Mutating a nanobody against Perkinsus BolA-like protein 1

The target is BolA-like protein 1 from Perkinsus, or possibly one domain of it: MSRATYTAILRKVTDRLKPTLINIIDDSAKHASHAPMRGSDRLETHFRVEVVSDGFKGLNRVQRQKLMYSILSEEMDSNPGGTVHALSMSCKTPDEVNNSNH

The starting nanobody, numbered sequentially rather than by an antibody scheme: QVQLVESGGGLVQAGGSLRLSCAASRRGGHINMMAWFRQAPGKEREFVAKIILINDDTTYGDSVKGRFTISRDNAEYLVYLQMDSLKPEDTAVYYCAATGIVVMSTSESWYSYWGQGTQVTVSS

Modelled complex:
């Protein structure tokens, strides 16, 4: 049950962006060949995150990704103690989701 | 797969109190929000209360605000609905619901897991 990285992503993004929707999918098991494996334990290495927030207003796609990486910098494997190798993101505003749904 | 079991329903006089419980068994999914909905005979199911499990933020339907309190056990996926100042209009089947998504919407369409419901009857 201990999913420290999953929980950190959820808490940090929720606190910083106050999203109207956040969904986090841990794909680490599908990509086990890309990450170290130990007996019964698995690292949290691959995530897909959907975030809908007014915090993205005025930001283009690259700026939104940079904002998300800044929020989650400690979780990325480029930092000591971080395990996330791949972070796939959908970052939209509520208006963009409403227009997309027709 | 997540299973939800409600308990605590029953018959109570108007003005009385009742406490519902919902226990979730975790079997392969994340639960980040839990909620109570209710359905009176012949009516649409309506939102009662929800709690976001990571920060305990709560939201209440207008008809129960100030009378009902949603809370949870820190150590388990065990959620409570304390219902005070009950009215005959509160008579319904009460459903526990859960989802791995955190959304501000109170629409039932966002909830993936549902209990079978527990009857609450408030007599005048």
């Amino acid at each position: 049950m201990s999913r420290a990285t999953y929980t950190a992503i959820l808490r940090k993004v929720t606190d910083r962006l106050k999203p109207t929707l956040i969904n986090i999918i841990d794909d680490s098991a599908k990509h086990a060949s890309h990450a170290p494996m130990r007996g019964s334990d698995r690292l949290e290495t691959h995530f897909r995150v959907e975030v809908v927030s007014d915090g993205f207003k005025g930001l283009n796609r690259v700026q939104r990704q940079k904002l998300m990486y800044s929020i989650l910098s400690e979780e990325m494997d480029s930092n000591p103690g971080g395990t996330v190798h791949a972070l796939s993101m959908s970052c939209k505003t509520p208006d963009e989701v409403n227009n997309s749904n027709h | 797969q997540v299973q939800l079991v409600e308990s605590g329903g029953g018959l109570v006089q108007a003005g009385g109190s009742l406490r519902l419980s919902c226990a979730a068994s975790r079997r392969g999914g994340h639960i980040n929000m839990m909620a109570w909905f209710r359905q009176a005979p012949g009516k649409e199911r309506e939102f009662v209360a929800k709690i976001i499990l990571i920060n305990d933020d709560t939201t209440y339907g207008d008809s129960v605000k100030g009378r009902f309190t949603i809370s949870r056990d820190n150590a388990e996926y065990l959620v409570y609905l304390q219902m005070d100042s009950l009215k005959p209009e509160d008579t319904a089947v009460y459903y526990c619901a859960a989802t791995g998504i955190v959304v501000m919407s109170t629409s039932e369409s966002w909830y993936s897991y549902w209990g079978q419901g527990t009857q609450v009857t408030v007599s005048s």

All structures and outcomes here are computed predictions, plausible but untested by experiment.

1. The first design carries G29V, in the nanobody's CDR1, and is level with the starting sequence by the score. Neither glycine nor valine makes a lasting contact with the target, so the added hydrophobic side chain apparently has nothing to rest against. The starting sequence remains the current lead.

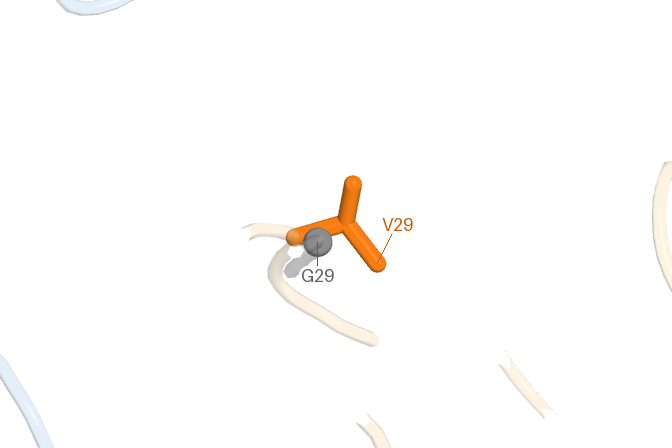
G29V, with no target residue near enough to draw; close-ups show the old side chain in gray, the new in orange and target residues in blue. Only one of the repeated predictions is pictured each time, with dashes for its possible hydrogen bonds; the description keeps to bonds found in a majority of the models.

2. M33E/N55D is far inferior by the score. In the current lead, Met33 of CDR1 has no stable target contact and Asn55 of CDR2 only grazes the target's Thr14. With both made acidic, the nanobody cannot be placed reliably on the target, so the contacts cannot show which mutation does the harm.

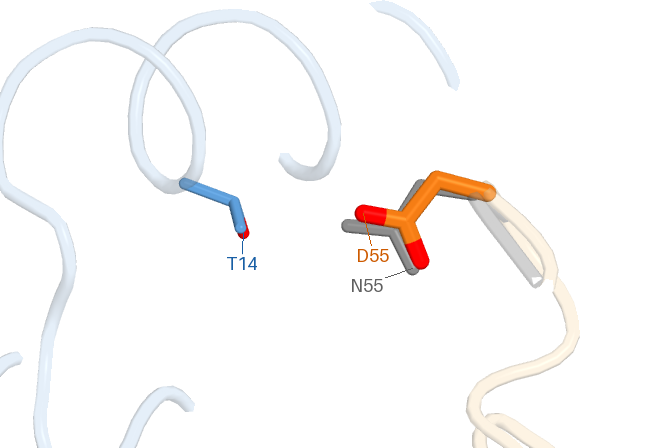
N55D beside the target's Thr14, with the variant laid onto the earlier design's pose.

3. Two CDR3 mutations, I101L/M104R, give an inferior design. Beforehand, Ile101 rests against the target's Asn23, while Met104 lies against its Thr20 and shares a backbone hydrogen bond with it. The variant's binding position is uncertain. Altered branching or added charge may disturb the fit along this target strand, but their effects cannot be separated.

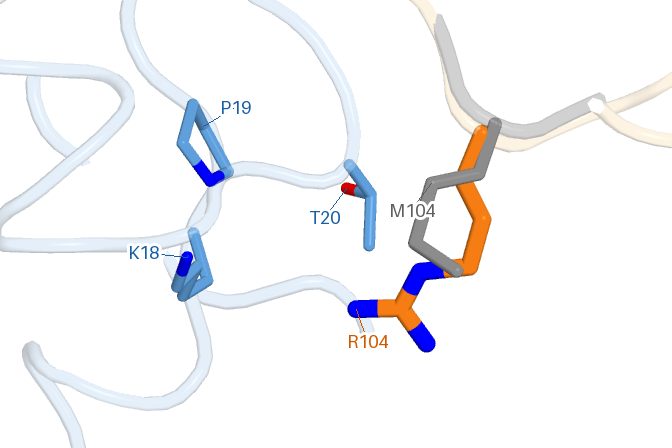
M104R with the target's Lys18, Pro19 and Thr20.

4. By the score, H30G/I101V is inferior to the current lead. It removes the His30 ring that lies against the target's Arg3 and Tyr6, and shortens the side chain that meets its Asn23. Lost packing at either site is a plausible cause, though the new complex is too uncertain to confirm it.

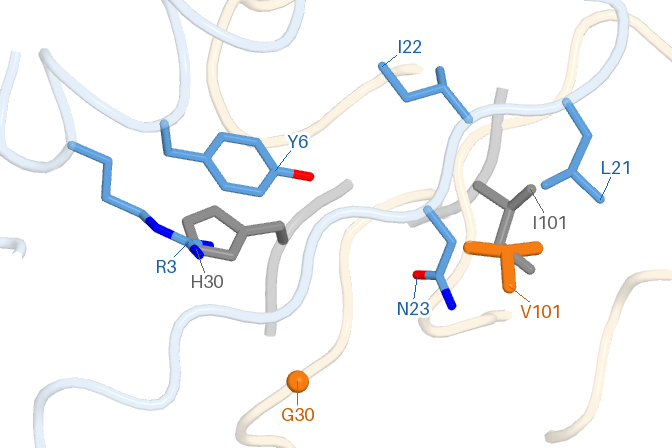
H30G/I101V with the target's Arg3, Tyr6, Leu21, Ile22 and Asn23.

5. The design with N55D/Y111F is inferior. Asn55 originally just brushes the target's Thr14, Tyr111 of CDR3 has no steady target partner, and the variant yields no dependable arrangement. Both designs containing Asp55 lose ground, which hints that a negative charge is unwelcome there, but N55D is never tested alone.

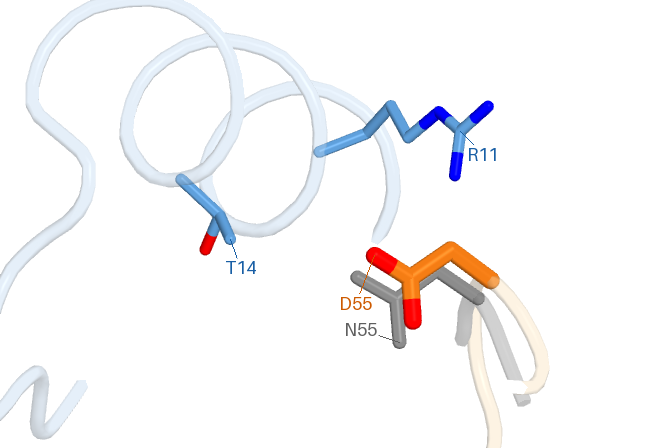
N55D with the target's Arg11 and Thr14.

6. H30Y, in CDR1, is superior by the score. Tyr30 keeps the histidine's packing against the target's Arg3 and Tyr6 and adds a hydrogen bond to Arg3. A larger aromatic ring with a polar tip probably suits these neighbors, which offer both flat surfaces and hydrogen-bonding groups. This design becomes the current lead.

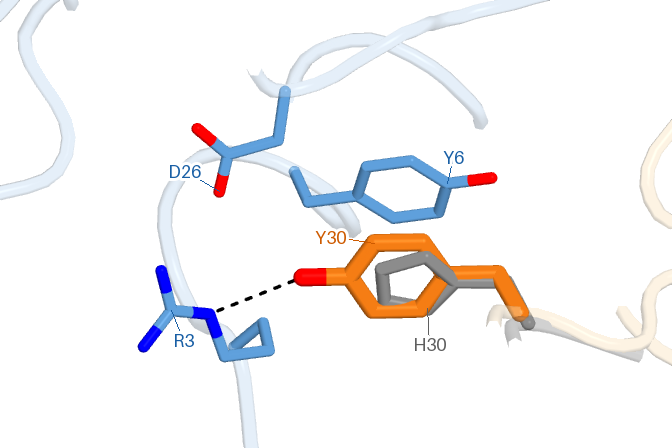
H30Y with the target's Arg3, Tyr6 and Asp26.

7. G29V, now made alongside Tyr30, proves inferior. Gly29 has no persistent target contact in the current lead, and Val29 only skims the target's Arg3, which hardly explains the loss. Since the same mutation is neutral beside His30, the loop may need glycine's flexibility more when it must position a tyrosine.

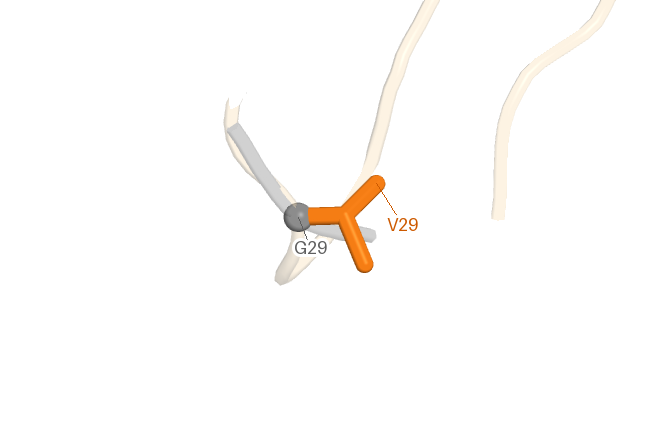
G29V in the Tyr30 background, with no target residue close enough to draw.

8. Combining R27E in CDR1 with V103T in CDR3 produces a superior design. Position 27 makes no stable target contact before or after. Thr103 packs against the target's Leu21 as valine does, and gains a hydrogen bond to the backbone of its Thr20. Threonine adds a hydroxyl within nearly the same shape, a likely source of the gain, although the charge reversal may also contribute. The current lead is now R27E/H30Y/V103T.

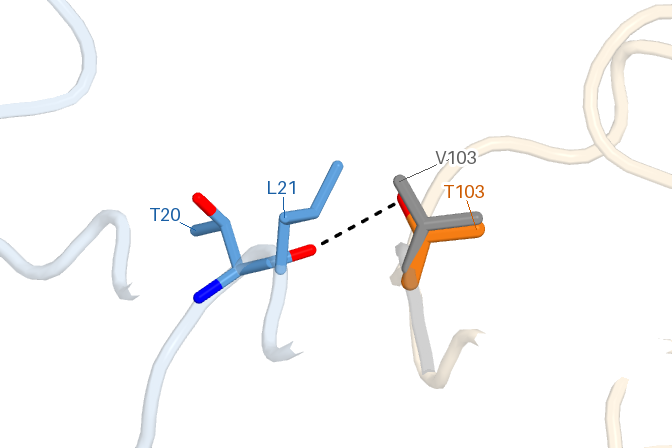
V103T with the target's Thr20 and Leu21.

9. With R26Y, the design is inferior by the score. Arg26 of CDR1 sits near the target's Arg3, another positive charge, whereas Tyr26 makes no lasting target contact. Relieving that repulsion might be expected to help, so the contacts do not account for this result.

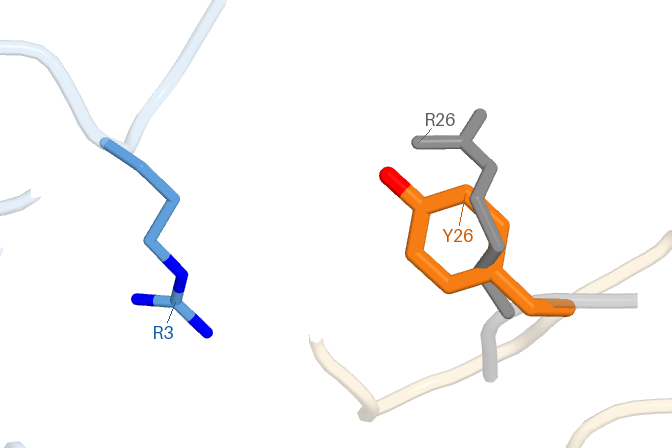
R26Y with the target's Arg3.

10. G100S, in CDR3, is far superior to the current lead. Gly100 lightly touches the target's Tyr6 and Ile22, and Ser100 adds an equally light touch on its Asn23. That seems too little to explain so large a gain. Serine allows fewer backbone conformations than glycine and may steady the following residues against the target strand. The mutation is kept, making the current lead R27E/H30Y/G100S/V103T.

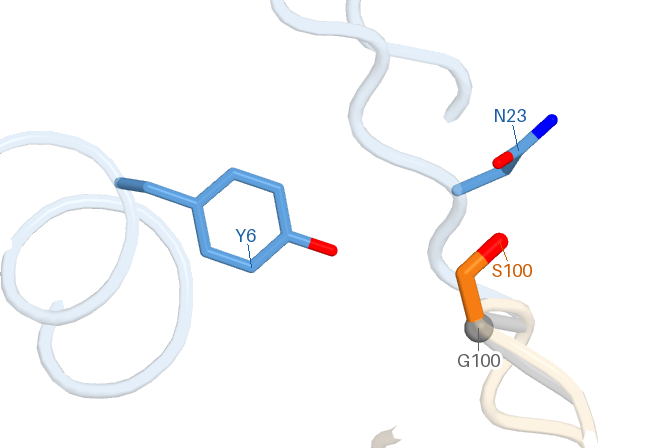
G100S with the target's Tyr6 and Asn23.

11. G28A leaves the score essentially unchanged. The backbone of Gly28, in CDR1, forms a hydrogen bond to the target's Arg3, while Ala28 has no steady contact. That bond therefore appears dispensable. The current lead keeps its glycine.

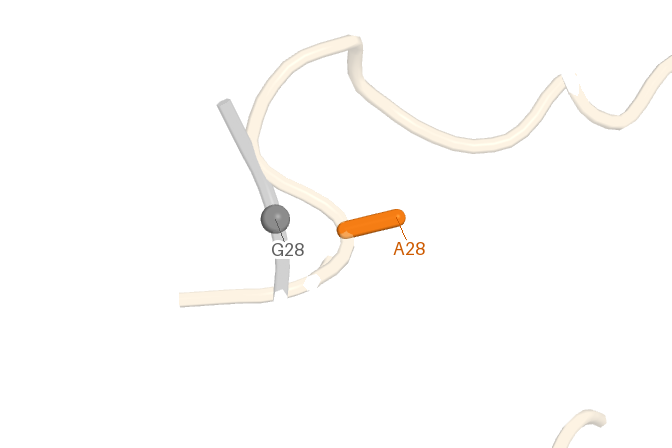
G28A, with no target residue within drawing range.

12. Restoring histidine with Y30H makes the design inferior. In the current lead, Tyr30 lies against the target's Arg3, Tyr6 and Asp26, and its hydrogen bond now goes to Asp26. His30 retains the first two neighbors and bonds to Arg3, but loses Asp26 altogether. Tyrosine's longer reach is the likely advantage, consistent with design 6.

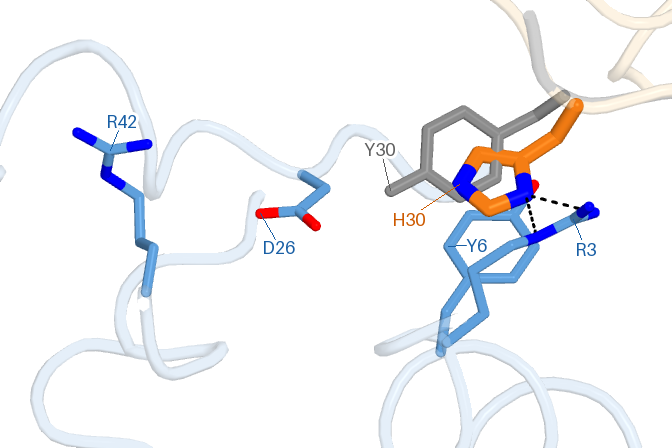
Y30H with the target's Arg3, Tyr6, Asp26 and Arg42.

13. I101L on its own is far inferior by the score. Ile101 contacts the target's Leu21 and Asn23, but Leu101 keeps only Asn23. Over in CDR1, the Gly29 backbone also loses a hydrogen bond that it makes to the target's Arg3 in the current lead. The two side chains are isomers, so shape is probably responsible: isoleucine branches next to the backbone and seems better able to span two residues on the same face of the strand.

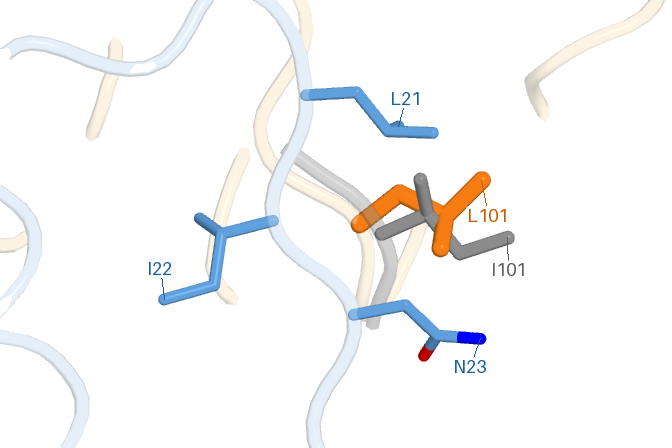
I101L with the target's Leu21, Ile22 and Asn23.

14. T103I yields an inferior design. Ile103 still packs against the target's Leu21, but it has no hydroxyl, and the hydrogen bond to the target's Thr20 backbone disappears. This single mutation supports the inference that threonine contributes to the gain in design 8.

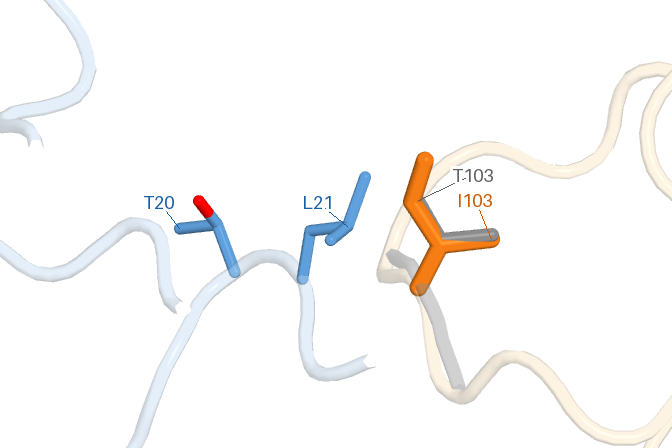
T103I with the target's Thr20 and Leu21.

15. The adjacent mutations V102I/T103R are together inferior by the score. Ile102 preserves valine's packing and backbone hydrogen bond with the target's Ile22, and also reaches its helix residue Leu10. Arg103 stays against the target's Leu21 but gives up the bond to Thr20, and the nanobody's Trp110 loses its own contact with Leu21. The long arginine may crowd out the tryptophan, though neither mutation can be blamed individually.

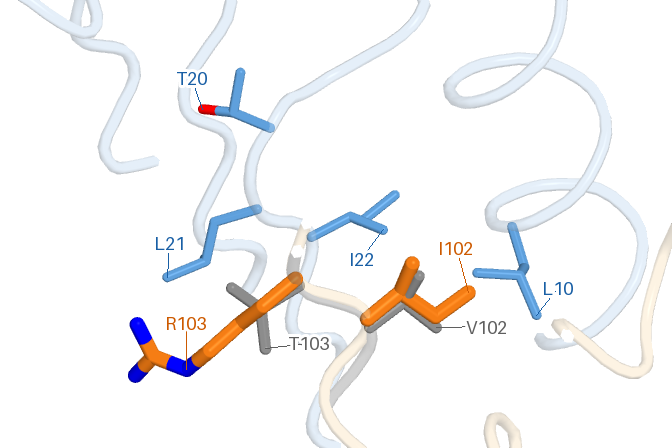
V102I/T103R with the target's Leu10, Thr20, Leu21 and Ile22.

16. Against the current lead, T103L is far inferior. Like isoleucine, leucine maintains contact with the target's Leu21 and forfeits the bond to its Thr20, so the contacts do not explain the larger penalty. Threonine, valine and isoleucine all branch at the beta carbon, which favors an extended backbone. Leucine may therefore sacrifice that preference as well as the hydroxyl.

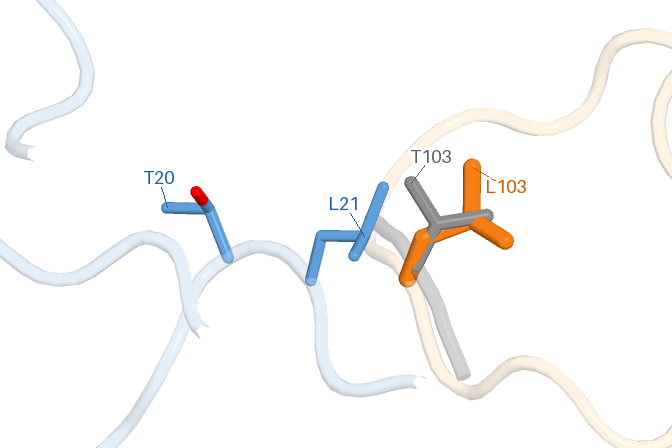
T103L with the target's Thr20 and Leu21.

17. G28S is comparable to the current lead by the score. The backbone hydrogen bond from Gly28 to the target's Arg3 is lost, and serine makes no stable contact in its place. As with alanine, a small side chain seems tolerated without benefit, and the mutation is not kept.

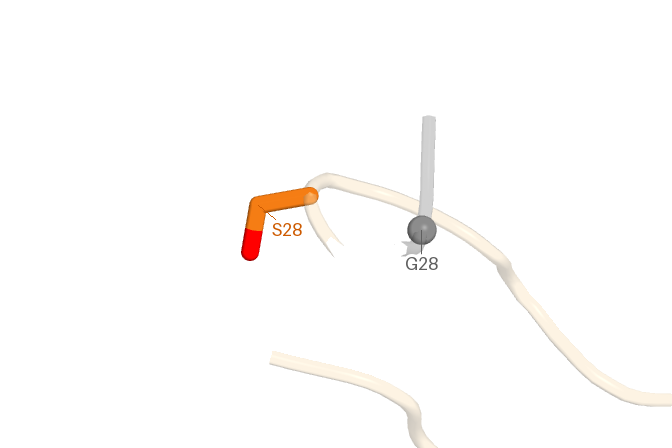
G28S, with no target residue near enough to show.

The best design overall is design 10, R27E/H30Y/G100S/V103T, which is far superior to the start by the score and has a confidently predicted interface. Its sequence is: QVQLVESGGGLVQAGGSLRLSCAASREGGYINMMAWFRQAPGKEREFVAKIILINDDTTYGDSVKGRFTISRDNAEYLVYLQMDSLKPEDTAVYYCAATSIVTMSTSESWYSYWGQGTQVTVSS

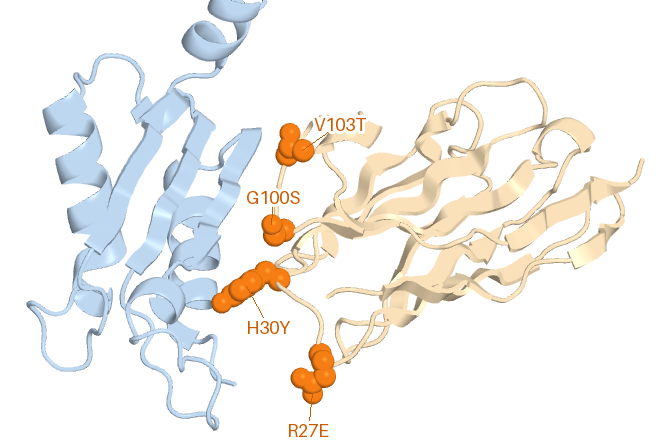
The whole final complex, with the target in pale blue, the nanobody in pale orange and the side chains changed by R27E/H30Y/G100S/V103T as orange spheres.

The predictions favor a binder whose CDR3 runs along the target strand from Thr20 to Asn23. The nanobody's Val102 and Met104 pair with the strand's backbone, Ile101 spans the target's Leu21 and Asn23, and Trp110 also covers Leu21. Binder position 103 does best with threonine, which is small, branched and able to hydrogen-bond, and position 100 strongly prefers serine to glycine.

In CDR1, the predictions favor an aromatic ring with a hydroxyl at position 30, reaching the target's Arg3, Tyr6 and Asp26, with glycine before it. The binder's Asn32 bonds to the target's Tyr6 and packs against its Leu10, and Ile54 of CDR2 covers the target's Leu10 and Arg11, although alternatives at these two positions are untested.

The binder substitutions to avoid are chiefly leucine at 101 or 103, followed by isoleucine at 103, histidine at 30, valine at 29 beside Tyr30, and tyrosine at 26. Acidic residues at 33 and 55 and arginine at 103 or 104 are also suspect, but only on the evidence of paired mutations.